The target is a two-component transcriptional regulator of the winged helix family from Candidatus Woesebacteria, possibly a single domain of it.

Target sequence: MKKVLVVDDDPDLQKIYSEKLTASGYETLLAPDATQALYLAKNNKPDLILLDIMLPPGANGFDVYEELQKDDDLKNIPVIVFTNLDTEKDMAEQMGIKDYIIKAELTPAQIVERVKEKIGS

Starting nanobody, numbered sequentially along the chain: DVQLQASGGGSVQAGGSLRLSCVASQNLLYFYINGWYRQVPGSQRERVALIAGSVGKYAGSVEGRFTISRDNAKNSIYLQMNNLKPEDSAVYYCRAVGRTEYWGQGTQVTVSS

This is the structural model for those sequences.
Amino acid sequence: MKKVLVVDDDPDLQKIYSEKLTASGYETLLAPDATQALYLAKNNKPDLILLDIMLPPGANGFDVYEELQKDDDLKNIPVIVFTNLDTEKDMAEQMGIKDYIIKAELTPAQIVERVKEKIGS
Amino acid sequence: DVQLQASGGGSVQAGGSLRLSCVASQNLLYFYINGWYRQVPGSQRERVALIAGSVGKYAGSVEGRFTISRDNAKNSIYLQMNNLKPEDSAVYYCRAVGRTEYWGQGTQVTVSS
């Protein structure tokens, strides 16, 4: 069973994505901030990470991504950035992030389809 | 009410150095200071340096001479500017992203021949 880590501090969105991903056959891990995201990634080695850039203060999603890239066990895990922030796409591309989704542009079902495209069922 | 405070500008001779600082004046909720831009009168503001995590990206005209850095604990970014040229003279603005984008008031850098 493949694991998806969802990094987003909105409990309603966490619930929506957890339900959709579980119904699609994934085990879902939920992190509300950068500290939990890195902890869960290291301890569970998820098959994919859905990562919001706008996280609680102290760190942001780009900080999480950079820490993943420093860890040999985690750097190859696919990351899909999904966020309401549309102004940071160029920065994400410069960091090597190829999958950047504006939340308002896709439904939760469409985001789950992107997960299937990246890692299968 | 969030204000970005940019400082460290001044006048220097060509070949000199300056260090710019940018800090948020209050509350850190969903607030990410991410770069330096510059503007000369009559021109559009141009991107000079961006930072994501600890990784900096630079305009070609400043690469190798400028270094951007970030202190997450202080919600601050810095721009170390070495080997300054008269073409670097401008008002330098820092930018942050929150609910919308935010700009500092700017700090003047003047480089004499």

All structures and effects on binding described here come from computation, with no experiment behind them.

## Mutant 1: Y30N, G53L, V97Q

Mutating one position in each binding loop, Y30N in CDR1, G53L in CDR2 and V97Q in CDR3, makes the modelled interaction weaker. Neither the starting nanobody nor this mutant is placed reliably on the target, so contacts cannot explain the difference. The starting design stays.

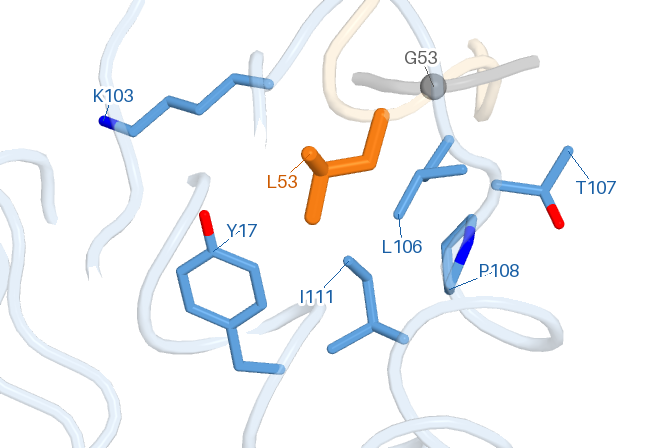
G53L near target Tyr17, Leu106 and Ile111, with the old binder laid onto the new pose; in the close-ups, old side chains are gray, new ones orange and target residues blue. Each close-up shows one of several predicted models, with close polar atoms joined by dashes; the text goes by what most predictions agree on, which may be fewer bonds.

## Mutant 2: Y32I, G53H

With Y32I in CDR1 and G53H in CDR2, the modelled interaction again gets weaker. One loop loses an aromatic ring and the other gains one, but the binding position remains too uncertain to assign a cause. Both mutations are dropped.

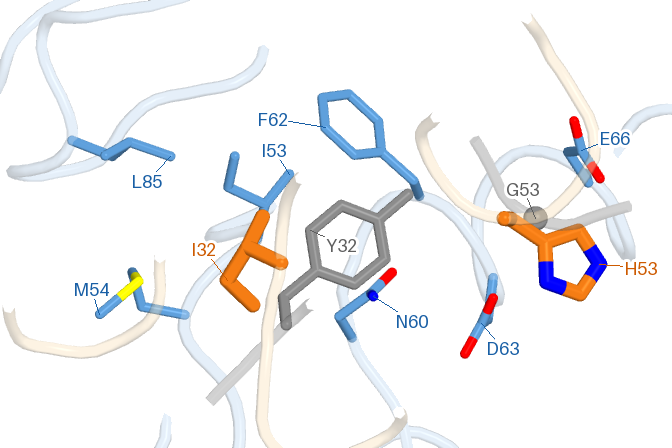
Y32I and G53H with target Ile53, Met54, Asn60, Phe62, Asp63 and Glu66.

## Mutant 3: I33L

The single CDR1 mutation I33L weakens the modelled interaction. Leucine is as large and hydrophobic as isoleucine but branches one carbon farther from the backbone. Shape may therefore matter here, although there is still no trustworthy complex to inspect. The starting design remains the best so far.

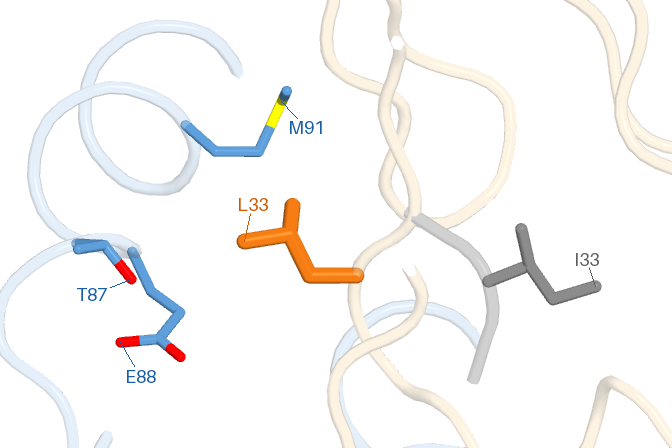
I33L beside target Thr87, Glu88 and Met91, with the old binder laid onto the new pose.

## Mutant 4: L50D, K57L

Two CDR2 mutations, L50D and K57L, make the modelled interaction stronger. The nanobody now takes up a well-defined position. Its Leu57 packs against target Asp90, Met91 and Gln94, while its Asp50 only grazes target Met91.

Leucine plausibly suits this helix surface because it can cover the methionine and the carbon portions of the polar neighbors without burying a charge. The mutations arrive together, however, so neither can take the credit alone. Both are carried forward.

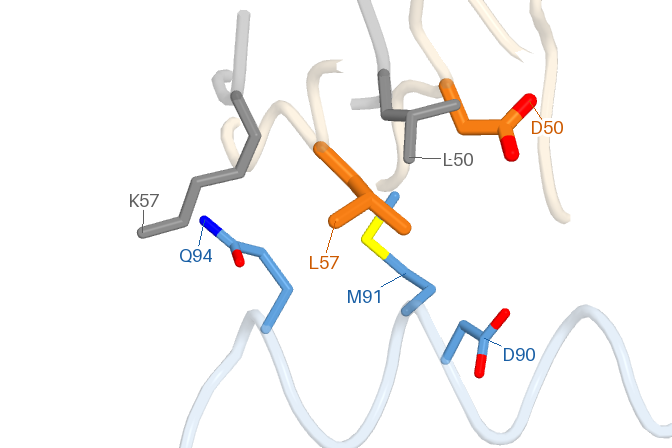
K57L and L50D with target Asp90, Met91 and Gln94.

## Mutant 5: L29I, Y32V, I33F

The modelled interaction becomes much weaker when CDR1 receives L29I, Y32V and I33F. In the best design so far, binder Tyr32 lies against target Ile53, Met54 and Asn60, and binder Ile33 against target Phe62, Glu88 and Met91. Binder Leu29 only brushes target Pro57 and Gly58.

The mutant has no dependable binding position. Valine may be too small to replace the tyrosine ring, and phenylalanine too large for position 33, but these effects cannot be separated. None of the mutations is kept.

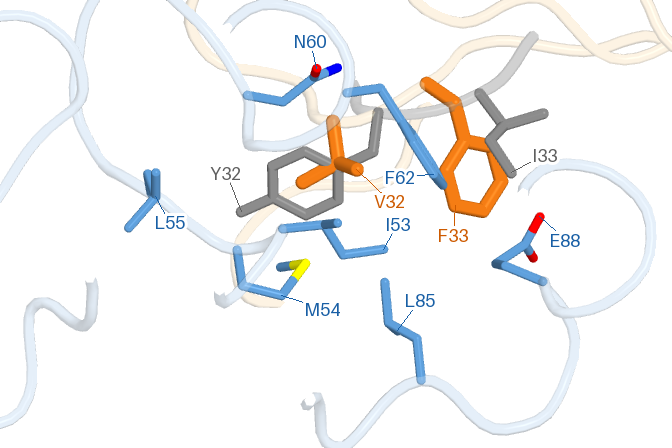
Y32V and I33F among target Ile53, Met54, Asn60, Phe62 and Glu88.

## Mutant 6: G56K

G56K, in CDR2, leaves the modelled interaction far weaker. The backbone of binder Gly56 forms a hydrogen bond with target Gln94, whereas the lysine mutant cannot be placed with confidence. Glycine permits backbone angles that strain other residues, so the loop may need it to keep its shape. Gly56 stays.

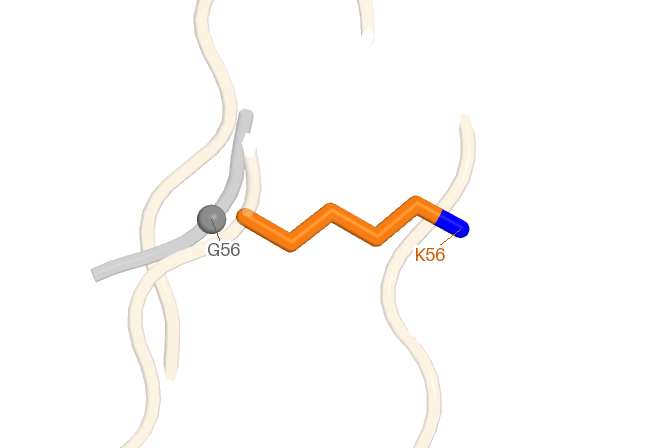
G56K, with no target residue near enough to be drawn.

## Mutant 7: G53A

Adding a methyl group to CDR2 through G53A strengthens the modelled interaction. Binder Gly53 hardly reaches target Asp63 and Glu66, but alanine packs against both. The methyl probably fills a small gap and may also steady the loop. Unlike the glycine at 56, this one can be replaced, and Ala53 joins the best design so far.

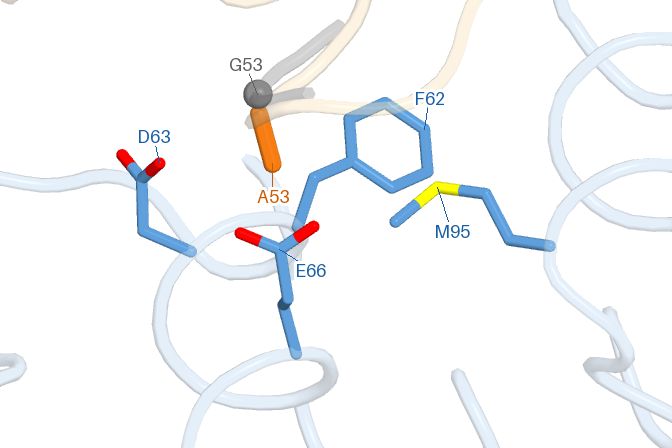
G53A with target Phe62, Asp63, Glu66 and Met95.

## Mutant 8: R95W

R95W, at the base of CDR3, gives a weaker modelled interaction. Binder Arg95 forms a salt bridge with target Glu88, while tryptophan makes no persistent contact with the target. The likely cost is the lost charge pairing, which a large neutral ring cannot supply. Arginine is retained.

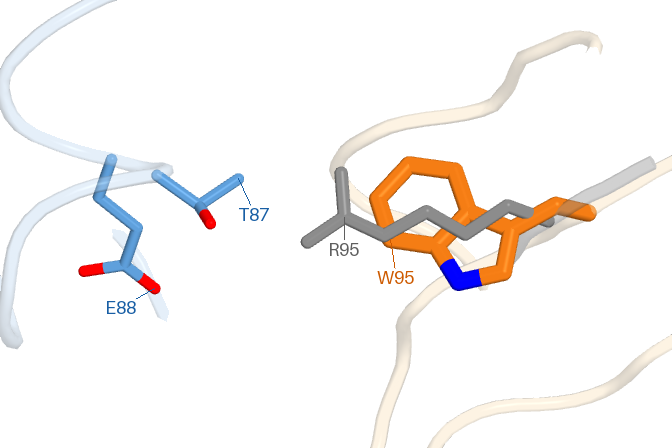
R95W near target Thr87 and Glu88.

## Mutant 9: L57V

Shortening a CDR2 side chain with L57V makes the modelled interaction weaker. Valine still packs on target Met91 and Gln94 but no longer on Asp90. The hydrogen bond from binder Gly56 to target Gln94 also disappears, as does a salt bridge from binder Arg99 to target Asp9. The shorter side chain may seat the loop differently, with effects beyond its own contacts. Leu57 stays.

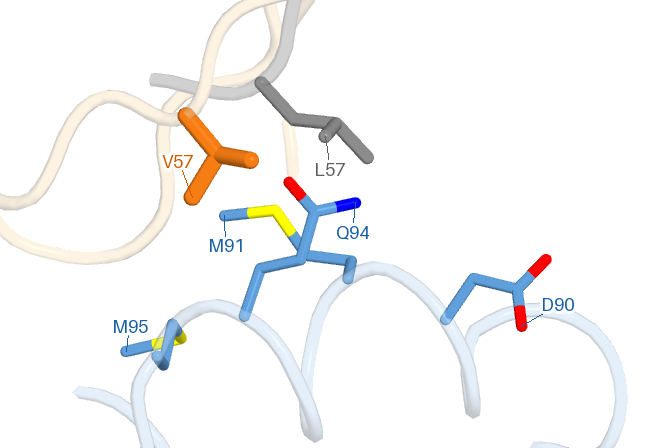
L57V against target Asp90, Met91, Gln94 and Met95.

## Mutant 10: I33L, L57V

When I33L in CDR1 accompanies L57V in CDR2, the modelled interaction gets much weaker. Binder residue 33 keeps target Glu88 but loses Phe62 and Met91. Binder Val57 reaches target Asp90 this time, so missing that contact cannot be the whole problem with valine.

The Gly56 hydrogen bond is lost again, along with the bridge from binder Arg95 to target Glu88, and a new bridge from binder Arg70 to target Asp63 does not compensate. The drop exceeds that for L57V alone, suggesting that Leu33 adds a cost in this background. Neither mutation is kept.

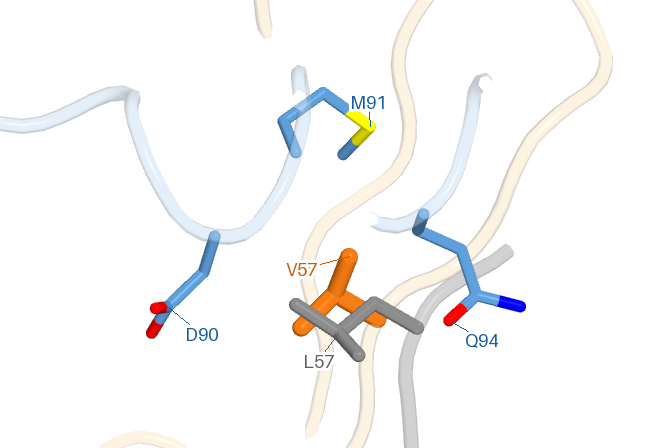
L57V with target Asp90, Met91 and Gln94.

## Mutant 11: Y30N, I33L, T100G

Y30N and I33L in CDR1, together with T100G in CDR3, produce a stronger modelled interaction. Where binder Tyr30 only skims target Pro57, Asn30 packs on it and hydrogen bonds to the backbone of target Gly58. Binder Leu33 keeps only target Met91, and position 100 has no lasting contact before or after.

Binder Leu29 gains a backbone hydrogen bond to target Asn60 and packing on Asp63, and binder Tyr32 reaches target Glu88. Binder Asp50 no longer sits near the like charge of target Glu88, but the Gly56 hydrogen bond and a salt bridge from binder Arg47 to target Asp90 are lost. A reseated CDR1 may outweigh these losses, though no single mutation can be credited. All three are carried forward.

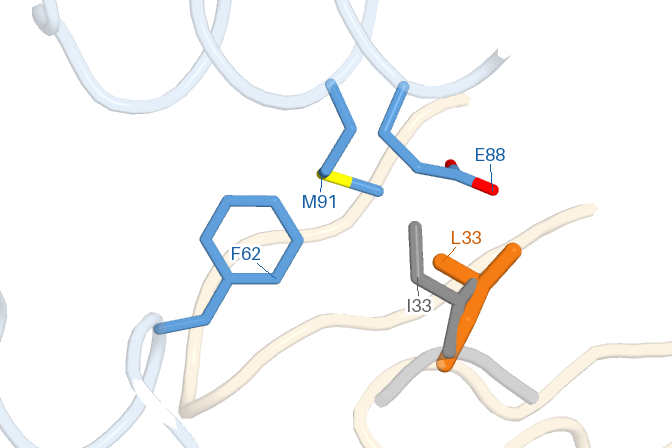
I33L with target Phe62, Glu88 and Met91.

## Mutant 12: N30I, L33V

The modelled interaction gets stronger again with N30I and L33V in CDR1. Binder Ile30 still packs on target Pro57, although it cannot form asparagine's hydrogen bond. Binder Val33 trades target Met91 for Phe62 and Glu88, two contacts that the original isoleucine also makes. Both valine and isoleucine branch next to the backbone, which may help them fit here.

The Arg47 salt bridge and Gly56 hydrogen bond return, as does the close approach of binder Asp50 to target Glu88. The contacts just gained by binder Leu29 and Tyr32 go. This pair of mutations enters the best design so far.

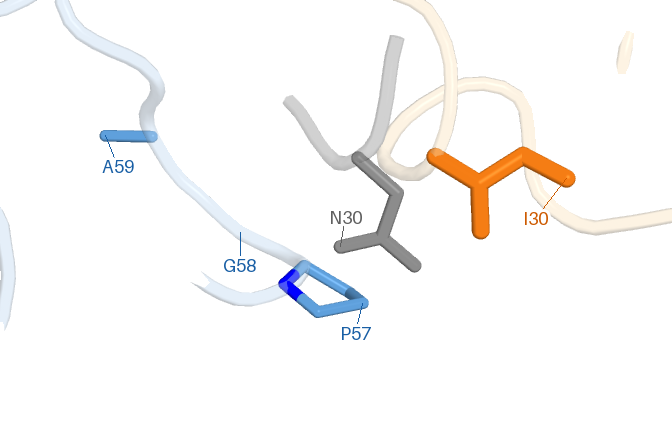
N30I beside target Pro57, Gly58 and Ala59.

## Mutant 13: I30N, L57M

Pairing I30N in CDR1 with L57M in CDR2 weakens the modelled interaction. Binder Asn30 now makes only marginal contact with target Pro57 and does not recover its earlier hydrogen bond. Binder Met57 covers the same three target residues as leucine, yet the neighboring Gly56 loses its bond to target Gln94. Flexible methionine may hold the loop less well, but either mutation could be responsible. Both are discarded.

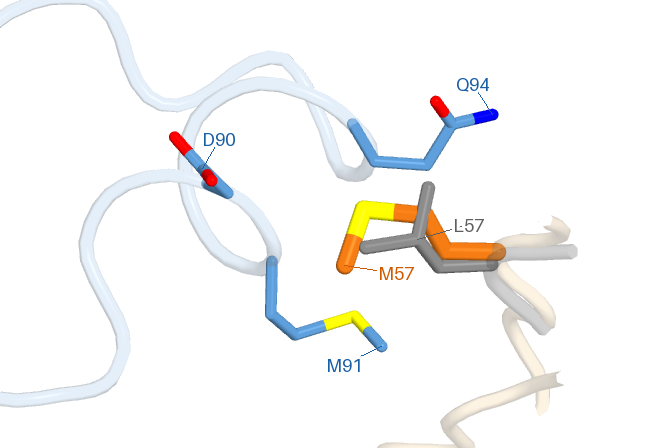
L57M against target Asp90, Met91 and Gln94.

## Mutant 14: S54W, V55A

A much weaker modelled interaction follows from S54W and V55A in CDR2. Binder Ser54 hydrogen bonds to target Glu66 through both its backbone and its hydroxyl, whereas tryptophan only packs there. Binder Val55 covers target Gln94 and Met95, but alanine reaches only Met95, and binder Leu57 also loses Gln94.

The loop thus gives up both polar bonds and packing, and the two losses probably add up. Ser54 and Val55 remain.

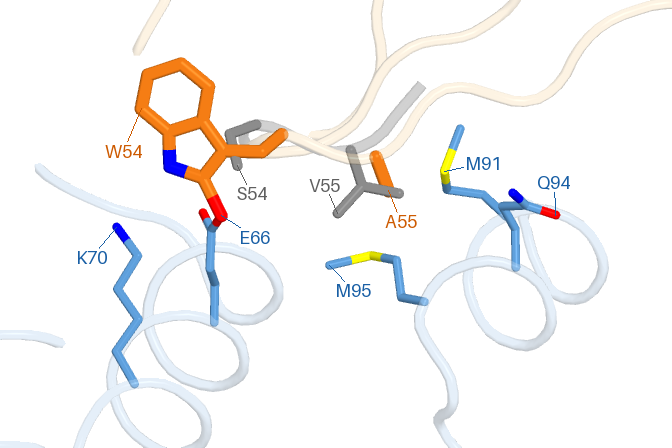
V55A and S54W with target Glu66, Lys70, Met91, Gln94 and Met95.

## Mutant 15: V33L, G100T

V33L in CDR1 and G100T in CDR3 make the modelled interaction far weaker. Binder residue 33 switches from target Phe62 and Glu88 to Met91, and binder Arg95 loses its salt bridge with target Glu88.

Position 100 has no stable target contact as either residue, so any effect it has is presumably indirect. Leu33 appears in the stronger mutant 11 alongside Asn30 and Gly100, so its fit may depend on the rest of the design. Val33 and Gly100 are retained.

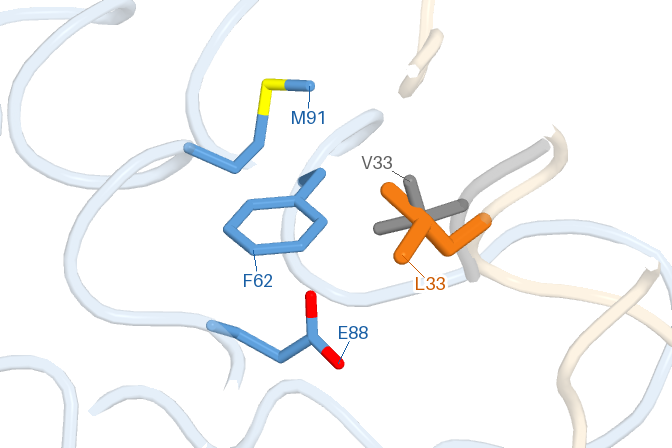
V33L near target Phe62, Glu88 and Met91.

## Mutant 16: I30W

With I30W in CDR1, the modelled interaction is essentially unchanged. Tryptophan makes lighter contact with target Pro57 than isoleucine does, while binder Arg99 gains packing on target Met54. Position 30 seems to have room for a large ring without benefiting from it. Ile30 stays.

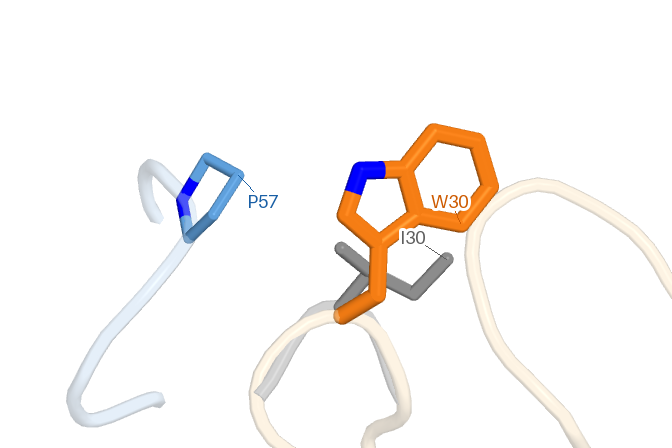
I30W next to target Pro57.

## Mutant 17: V33L, A53T, V97A

Combining V33L in CDR1, A53T in CDR2 and V97A in CDR3 greatly weakens the modelled interaction. Binder Thr53 adds packing on target Phe62 and a hydrogen bond to Glu66, and binder Tyr32 gains target Glu88. However, binder Leu33 again exchanges target Phe62 and Glu88 for Met91, and binder Ala97 loses valine's light contacts with target Leu85, Thr87 and Glu88.

Binder Leu29 and Ile30 also come away from target Gly58 and Pro57. The local gains may be outweighed by a displaced CDR1, and threonine's own effect remains unknown. The mutations are not kept.

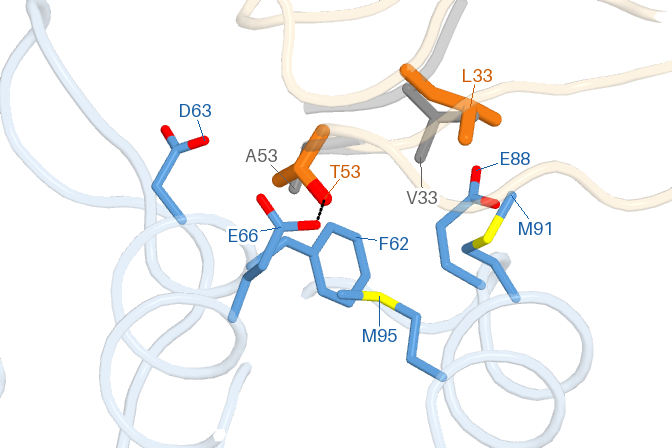
A53T and V33L with target Phe62, Asp63, Glu66, Glu88, Met91 and Met95.

## What the target asks of a binder

The best design overall is mutant 12, which differs from the start by Y30I, I33V, L50D, G53A, K57L and T100G. Its modelled interaction is far stronger, and its interface is predicted with confidence.

Final sequence: DVQLQASGGGSVQAGGSLRLSCVASQNLLIFYVNGWYRQVPGSQRERVADIAASVGLYAGSVEGRFTISRDNAKNSIYLQMNNLKPEDSAVYYCRAVGRGEYWGQGTQVTVSS

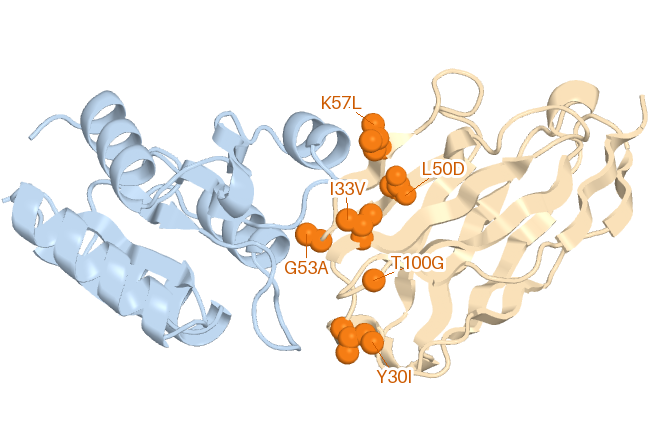
The whole final complex, with the target pale blue, the binder pale orange and the side chains that differ from the start as orange spheres.

The predictions favor a binder that covers the hydrophobic surface around target Phe62 and Met91 and pairs with the nearby acidic residues. In CDR1, binder Tyr32 spreads across target Ile53, Met54, Asn60, Phe62 and Leu85, and a compact valine at 33 lies against target Phe62 and Glu88. Binder Leu29 and Phe31 add backbone hydrogen bonds to target Gly58 and Asn60. Position 30 is more tolerant, accepting isoleucine or tryptophan.

In CDR2, the predictions favor small side chains at binder positions 52 and 53, a serine at 54 to bond with target Glu66, and glycine at 56. Binder Val55 and Leu57 supply hydrophobic packing along the target helix from Asp90 to Met95. Outside these loops, binder Arg95 and framework Arg47 provide positive partners for target Glu88 and Asp90. Binder Asp50 sits near the like charge of target Glu88 and is never tested alone, so it should not be read as a requirement.

The clearest mutations to avoid are lysine at binder position 56, valine at 57 and tryptophan at 95, each of which weakens the modelled interaction by itself. Leucine at 33 is usually unfavorable, and mutants that shrink Tyr32 or replace Ser54 and Val55 also fare poorly, though that evidence comes from combined mutations.